User: A lone tyrosine stands among the leucines and lysines of a site on a bacterial DUF721 domain-containing protein. I want to understand how a 64-residue minibinder fits there.

Target: MKLNQQLNLKEVLLAALKSKLNSSDYCALLLYEKWESICGKEISEKTKPKSLYKNVLTVSVENPVLIFELGFIKNEFITKINEFFSSEINGLHLDKTIKIKNIRFVNK

Starting binder: SRLLRAYDNLARVVVEHPGDPALIDRALNDQVDALAARFPIDKADTKAALQREIDRSVEEQRNQ

In silico complex, binder last:
């Protein structure tokens, strides 16, 4: 019961921020909150979204070998993130669709 | 991250300690500060918006 109340409150609090952030920043916030659901548990445990600026997502990555490996699937990753944004934007009735153009992987 | 931890903590504190306004206020300030560190927000206006939803949640819990 309390976990359900906590999850419901989190969603209400997140929704309350919609009018306090521009569309791009709100989408970035949703990306940060939903990162595991977008990229899966394995990747989310070893990465963090750091910033979204001018349609470039910066992602910190735990080690250089993983940076190299993610580079090979970058376009698939971009597609998955943009599918998330399209789905969330439609559900939220936002004025603008945001799409990332690229990902910059950095070592943490 | 700071933002993710502050966000989770605020929801947890409100649900687990609805009768502790000082604890809730500390968690709320942490959330607002974490947001302001990453996004250009009006801190007072944003805090007020979040506070309204927190107050609604506390009242709902009281009426259960």
């Amino acid at each position: 019961m309390k976990l359900n109340q906590q999850l419901n409150l989190k969603e209400v609090l997140l929704a309350a921020l919609k009018s306090k952030l521009n569309s791009s920043d709100y989408c970035a916030l949703l990306l940060y909150e939903k990162w595991e659901s977008i990229c899966g548990k394995e990747i989310s445990e070893k990465t963090k979204p750091k910033s979204l600026y001018k349609n470039v997502l910066t992602v910190s990555v735990e080690n250089p070998v993983l940076i190299f490996e993610l580079g090979f699937i970058k376009n698939e990753f971009i597609t998955k993130i943009n599918e998330f944004f399209s789905s969330e934007i439609n559900g939220l009735h936002l004025d603008k669709t945001i799409k990332i153009k690229n990902i910059r992987f950095v070592n943490k | 991250s700071r933002l993710l931890r502050a966000y989770d903590n605020l929801a947890r504190v409100v649900v687990e300690h609805p009768g502790d306004p000082a604890l809730i206020d500390r968690a709320l300030n942490d959330q607002v500060d974490a947001l302001a560190a990453r996004f250009p927000i009006d801190k007072a206006d944003t805090k007020a918006a979040l506070q309204r939803e927190i107050d609604r949640s506390v009242e709902e819990q009281r009426n259960q």

Expert: All the structures and outcomes here are computed, and none has been confirmed by experiment. Each trial makes changes to the binder and is compared with the reference, the best design so far, which is initially your starting sequence.

User: In the binder's first helix, Leu10 rests against target Leu13, and Val14 against target Leu9. What does L10A+V14I do to binding?

Expert: It sharply weakens predicted binding, and no reliable pose emerges. Alanine probably leaves a hydrophobic gap, though the larger isoleucine could also contribute.

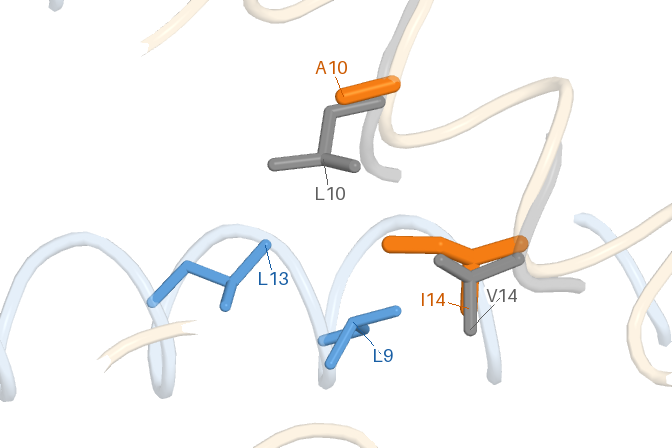
L10A+V14I laid onto the reference pose by target Leu9 and Leu13, with old side chains gray, new ones orange and target residues blue. Dashes in these pictures mark polar contacts in a single prediction; the text goes by what most predictions agree on, which may be fewer bonds.

User: Binder Leu4 grazes target Tyr32 and Glu33, Arg12 meets target Gln6, and Leu50 lies on target Leu13 and Leu17. Does L4A+R12T+L50V make a better binder?

Expert: No, a far worse one is predicted, with no dependable placement. All three side chains shrink, so lost packing is a plausible cause.

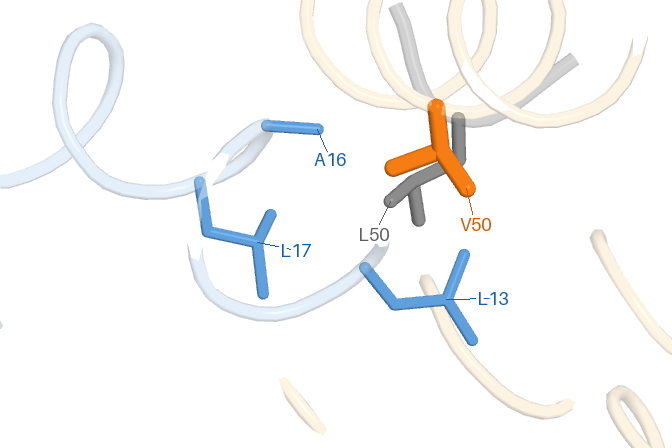
L50V beside target Leu13, Ala16 and Leu17.

User: In the binder's third helix, Asp45 forms a salt bridge with target Lys20, and Gln61 brushes target Gln5. Should D45Y+Q61N go into affinity maturation?

Expert: No; it is expected to undermine binding severely. The pose is uncertain, but neutral tyrosine cannot preserve the salt bridge, which may matter.

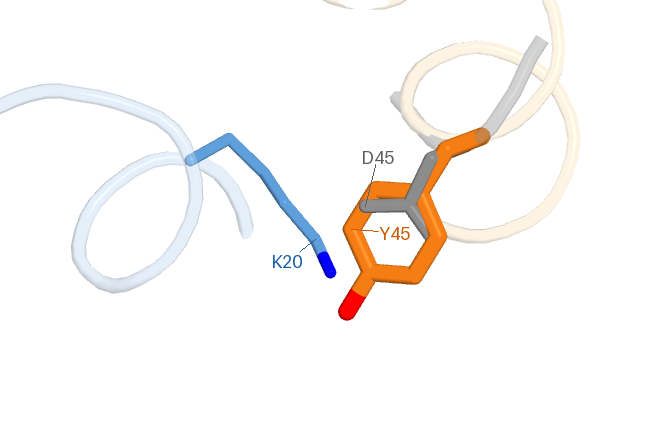
D45Y laid onto the reference pose near target Lys20.

User: Binder Tyr7 contacts target Lys10, Leu13, Leu14 and Glu33, hydrogen-bonding to the backbone there. What does Y7K+R12D+L50N do, changing it along with Arg12 and Leu50?

Expert: Modelled binding falls steeply, leaving no convincing pose. Polar replacements at 7 and 50 probably suit the target's leucines poorly, and the charge reversal at 12 cannot be judged separately.

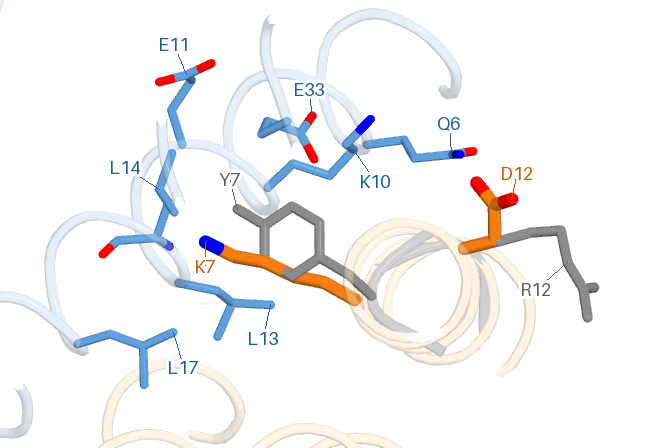
Y7K+R12D laid onto the reference pose near target Gln6, Lys10, Leu14 and Glu33.

User: Binder Gln64 hydrogen-bonds to target Gln5. Does D45E+L50V+Q64R, which also alters the salt bridge and leucine packing, improve the binder?

Expert: No, it is predicted to be worse. Glu45 keeps the bridge to target Lys20 but loses its packing, Val50 scarcely reaches target Leu13 and Leu17, and Arg64 has no stable partner. These losses seem to outweigh a new contact between binder Leu4 and target Glu33.

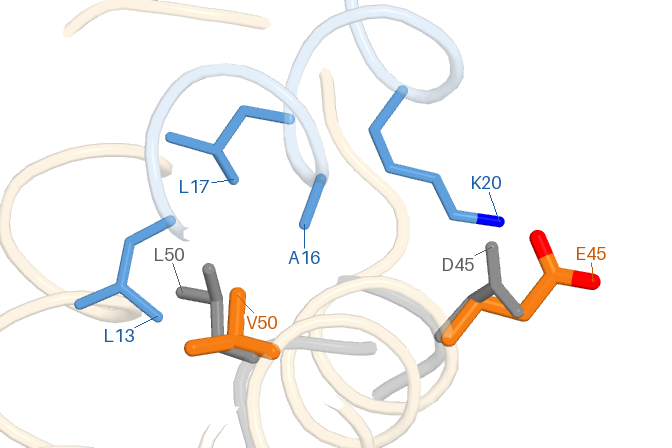
D45E+L50V beside target Leu13, Leu17 and Lys20.

User: Binder Val14 covers target Leu9, while Leu35, in the second helix, covers target Leu17. Should V14R+L35K go forward?

Expert: No; computed binding is far weaker, and the binder finds no clear position. Burying charges against leucines is costly, which likely explains it.

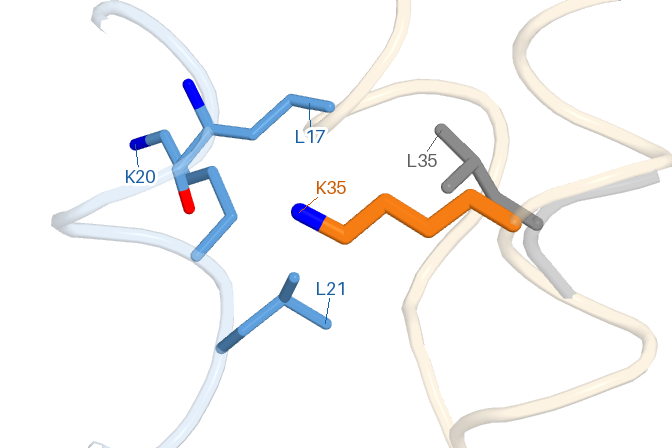
L35K laid onto the reference pose near target Leu17, Lys20 and Leu21.

User: Binder Asp8 pairs with target Lys10 but sits near the like-charged target Glu33, which binder Leu4 skims. What does L4Q+D8A do to binding?

Expert: It greatly weakens predicted binding, with no trustworthy pose. Losing the salt bridge may cost more than easing the repulsion gains.

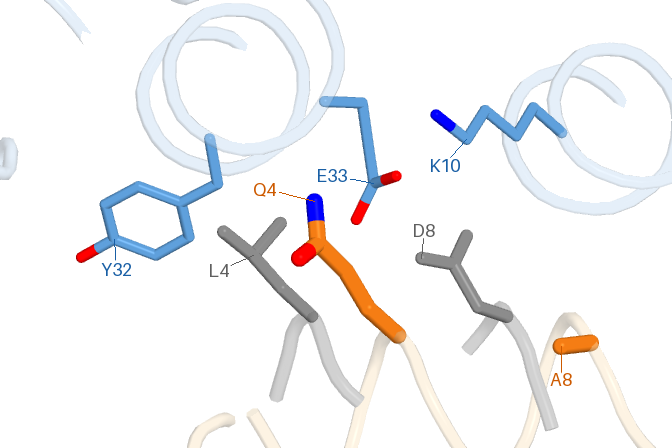
L4Q+D8A beside target Lys10, Tyr32 and Glu33.

User: Binder Glu53 leans on target Val12, as Val14 does on target Leu9. Does V14F+E53Y make a better binder?

Expert: No, a much poorer one in the prediction, without a settled pose. Aromatic rings may be too bulky where these helices meet.

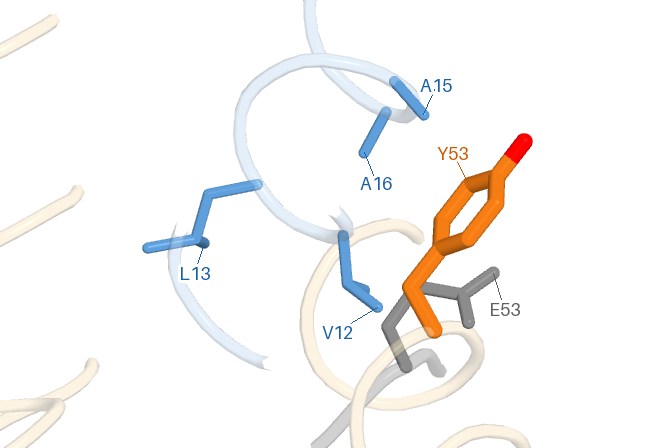
E53Y beside target Val12, Leu13, Ala15 and Ala16.

User: Binder Arg38 lies against target Tyr32 and hydrogen-bonds to the backbone of target Lys50, while binder Ile54 just reaches target Leu13. Should R38F+I54Y enter maturation?

Expert: No; it is expected to damage binding badly, and the placement becomes unreliable. Phenylalanine cannot supply arginine's hydrogen bond, and tyrosine may crowd position 54.

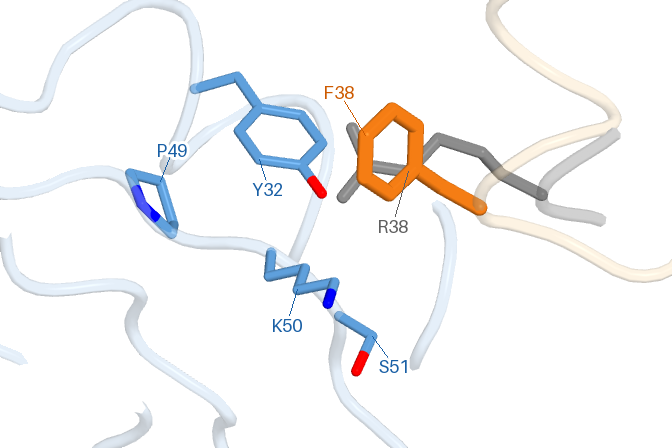
R38F beside target Tyr32, Pro49 and Lys50.

User: Binder Tyr7 and Leu50 share target Leu13, and Ser57 touches target Leu9. What does Y7R+L50D+S57D do?

Expert: It weakens modelled binding, and the binder adopts a different pose. Arg7 meets target Gln6, Leu9 and Lys10, Asp50 pairs with target Lys50 and Arg104, and Asp57 has no lasting contact. The new charges probably disfavor the original hydrophobic patch.

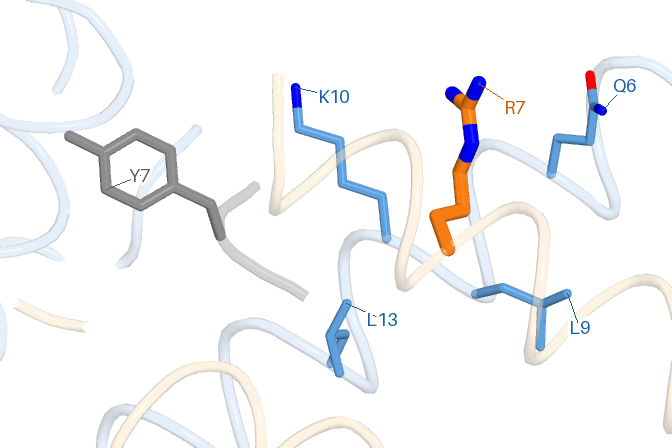
Y7R near target Gln6, Leu9 and Lys10, with the old binder laid onto the new pose.

User: Take binder Asp45, Leu50 and Gln61 again, facing target Lys20, the leucine patch and Gln5 respectively. Does D45M+L50F+Q61E improve the binder?

Expert: No, it is predicted to be worse. Phe50 adds target Ala16 to its contacts, and Glu61 bonds with target Lys2 and Gln5. However, Met45 forfeits the salt bridge, and binder Tyr7 and Ser57 lose contacts, perhaps because the larger ring shifts the fit.

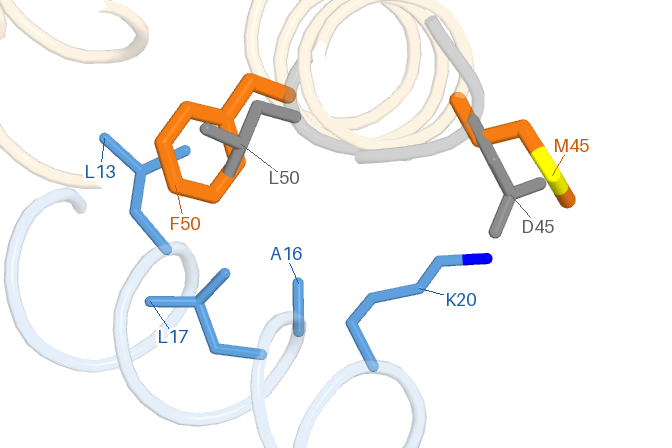
D45M+L50F beside target Leu13, Ala16, Leu17 and Lys20.

User: Should R38A+L50A go forward, replacing the side chains on target Tyr32 and on target Leu13 and Leu17?

Expert: No; computed binding drops heavily, and no credible pose remains. Alanine is presumably too short to fill either role, though the two effects cannot be separated.

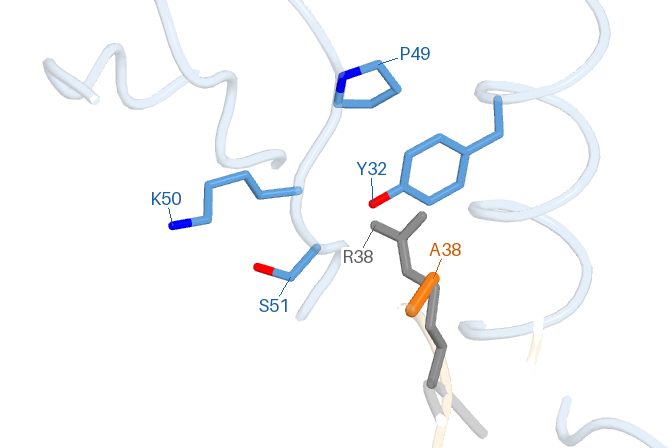
R38A beside target Tyr32, Pro49 and Lys50.

User: Binder Leu35 meets target Leu17, Ser57 meets target Leu9, and Gln61 skims target Gln5. What does L35M+S57L+Q61N do to binding?

Expert: Predicted binding becomes far weaker, with the pose unresolved. Leucine might overfill serine's space, but the contacts offer no clear explanation.

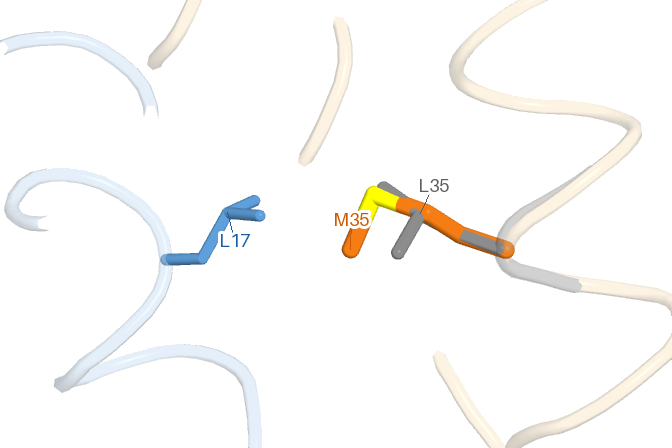
L35M laid onto the reference pose near target Leu17.

User: Binder Ala11 nestles against target Leu9 and Lys10, and Ala49 grazes target Ala16 and Lys20. Does A11W+A49G make a better binder?

Expert: No, a far worse one is predicted, with no firm placement. Tryptophan probably cannot fit at 11, and glycine may loosen the third helix.

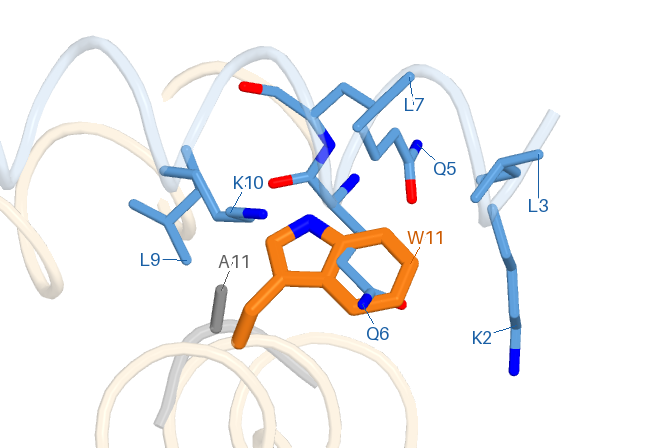
A11W laid onto the reference pose near target Gln6, Leu9 and Lys10.

User: Binder Leu4 lightly touches target Tyr32 and Glu33, as Glu16 does target Lys2. Should L4K+E16Y go into maturation?

Expert: Yes; it is expected to boost binding, and it replaces the starting design as the reference. Lys4 makes a backbone hydrogen bond to target Glu33, despite lying near the positive target Lys10, and Tyr16 lies along target Lys2. Binder Asp8 no longer sits close to target Glu33, while Arg12 loosens from target Gln6. Either change could help, through better charge balance or ring packing on lysine's carbon chain.

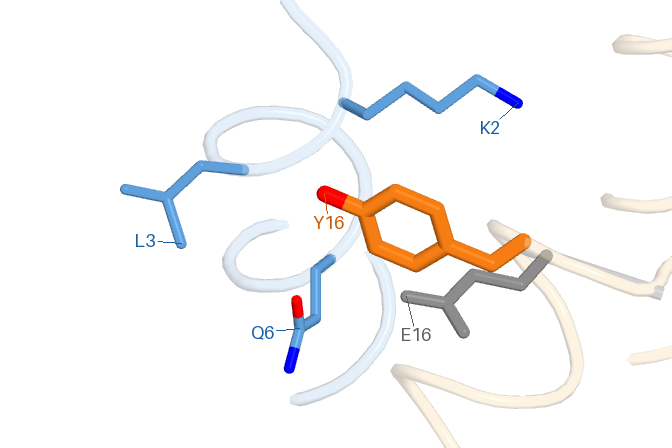
E16Y beside target Lys2, Leu3 and Gln6.

User: Binder Tyr7 now contacts target Lys10, Leu13, Leu14, Leu17 and Glu33, while binder Gln31 has no regular partner. What does Y7T+Q31Y do?

Expert: It strengthens modelled binding, so both changes join the reference. Thr7 touches target Lys10, and Tyr31 just reaches target Leu17. Binder Ser1 gains a hydrogen bond to target Tyr32 and Ile41 meets target Leu21, while binder Val15 and Phe39 lose some contacts. Tyr31 may partly cover the surface Tyr7 vacates; evidently a ring at 7 is dispensable in this combination.

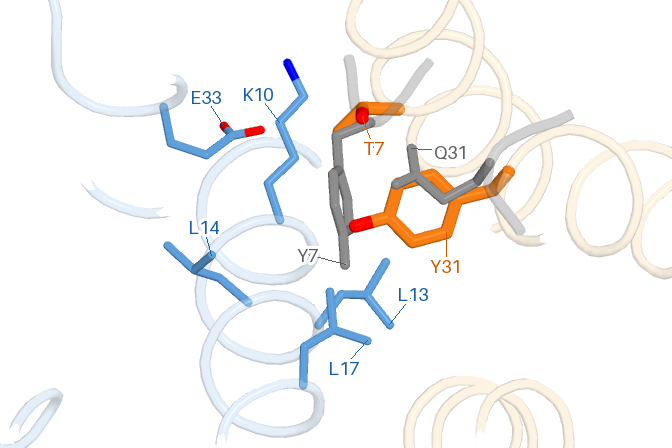
Y7T+Q31Y beside target Lys10, Leu13, Leu17 and Glu33.

User: Binder Arg12 brushes target Gln6, Tyr16 now only skims target Met1, Lys2 and Gln6, and Leu35 rests on target Leu17. Does R12S+Y16K+L35F improve the binder?

Expert: No, predicted binding is far worse. Ser12 and Lys16 make only glancing contacts, while Phe35 reaches target Leu17, Leu21 and Leu29. These contacts do not explain so large a drop; strain around the ring or repulsion between binder Lys16 and target Lys2 is possible.

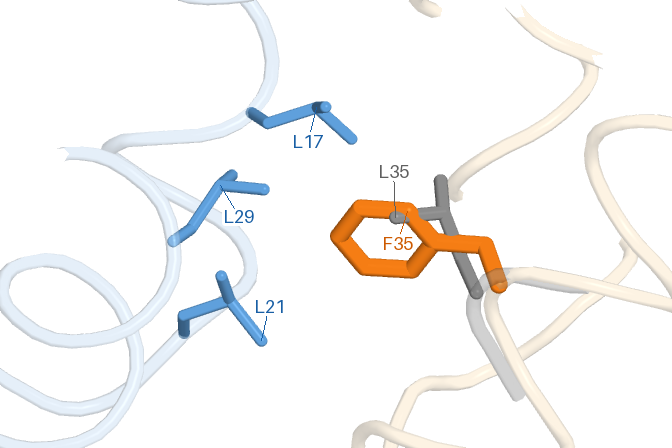
L35F beside target Leu17, Leu21 and Leu29.

User: Binder Tyr16 is near target Lys2, Arg38 holds target Tyr32 and now the Pro49 backbone, and Asp45 pairs with target Lys20. Should Y16M+R38L+D45E go forward?

Expert: No; it is expected to undermine binding. Met16 lies against target Lys2, and Leu38 still covers target Tyr32 but lacks the hydrogen bond. Glu45 again keeps its salt bridge without the packing. Either loss could be responsible.

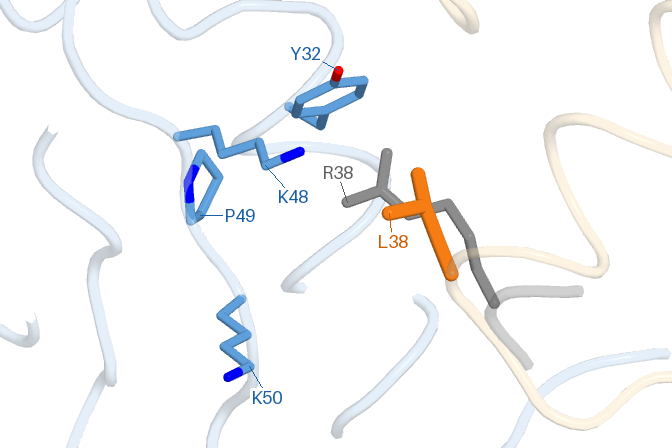
R38L beside target Tyr32, Lys48, Pro49 and Lys50.

User: Binder Ser1 hydrogen-bonds to target Tyr32, which binder Lys4 now only grazes, and Arg12 skims target Gln6. What does S1Q+K4R+R12P do to binding?

Expert: It strengthens predicted binding and becomes the reference. Gln1 gives up the hydrogen bond, but Arg4 lies against target Tyr32, forms backbone hydrogen bonds with it, and makes a salt bridge to target Glu33. Pro12 meets target Gln6, binder Ala11 and Ser57 regain target Leu9, and Val15 regains its backbone bond to target Lys2. Arginine looks a likely contributor, although no trial isolates it.

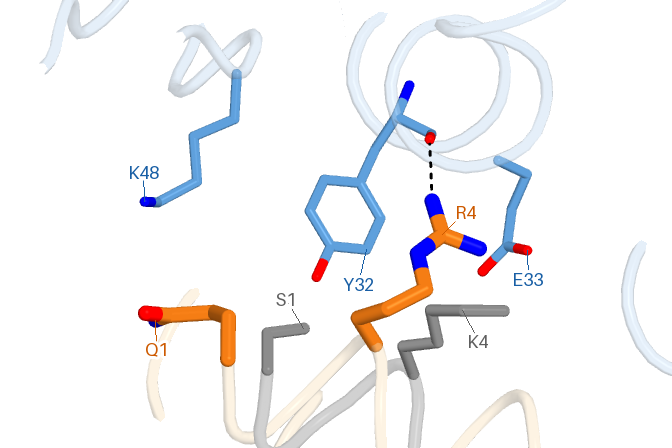
S1Q+K4R beside target Tyr32, Glu33 and Lys48.

User: Which design is best overall?

Expert: The current reference, which carries S1Q+L4R+Y7T+R12P+E16Y+Q31Y. It has a confidently modelled interface and is predicted to bind far better than the start.

Final binder: QRLRRATDNLAPVVVYHPGDPALIDRALNDYVDALAARFPIDKADTKAALQREIDRSVEEQRNQ

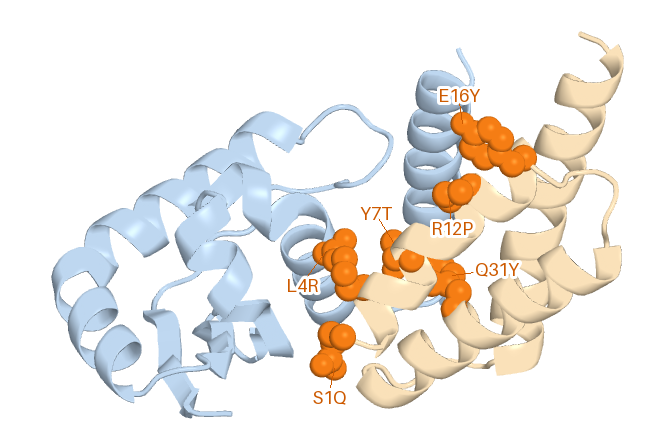
The final complex, with the target pale blue, the binder pale orange and side chains that differ from the start as orange spheres.

User: What does this target want from a binder?

Expert: The predictions favor a closely fitted hydrophobic center. Binder Ala11, Val14 and Ser57 sit against target Leu9; binder Leu10, Tyr31, Leu35 and Leu50 cover target Leu13 and Leu17; and binder Phe39 and Ile41 cover target Leu21.

Around that center, they favor arginines at binder positions 4 and 38, which combine packing against target Tyr32 with hydrogen bonds to the target backbone. Aspartates at 8 and 45 pair with target Lys10 and Lys20, and binder Val15 and Tyr16 rest on target Lys2. The gains come mostly from this rim.

Because every trial combines changes, lessons about single positions are inferences. Still, the predictions favor keeping leucine at binder positions 10, 35 and 50 and compact side chains at 11, 14 and 57. They argue against placing charges on the target's leucines, forcing large rings between the helices, or giving up the polar contacts of binder Asp8, Arg38 and Asp45.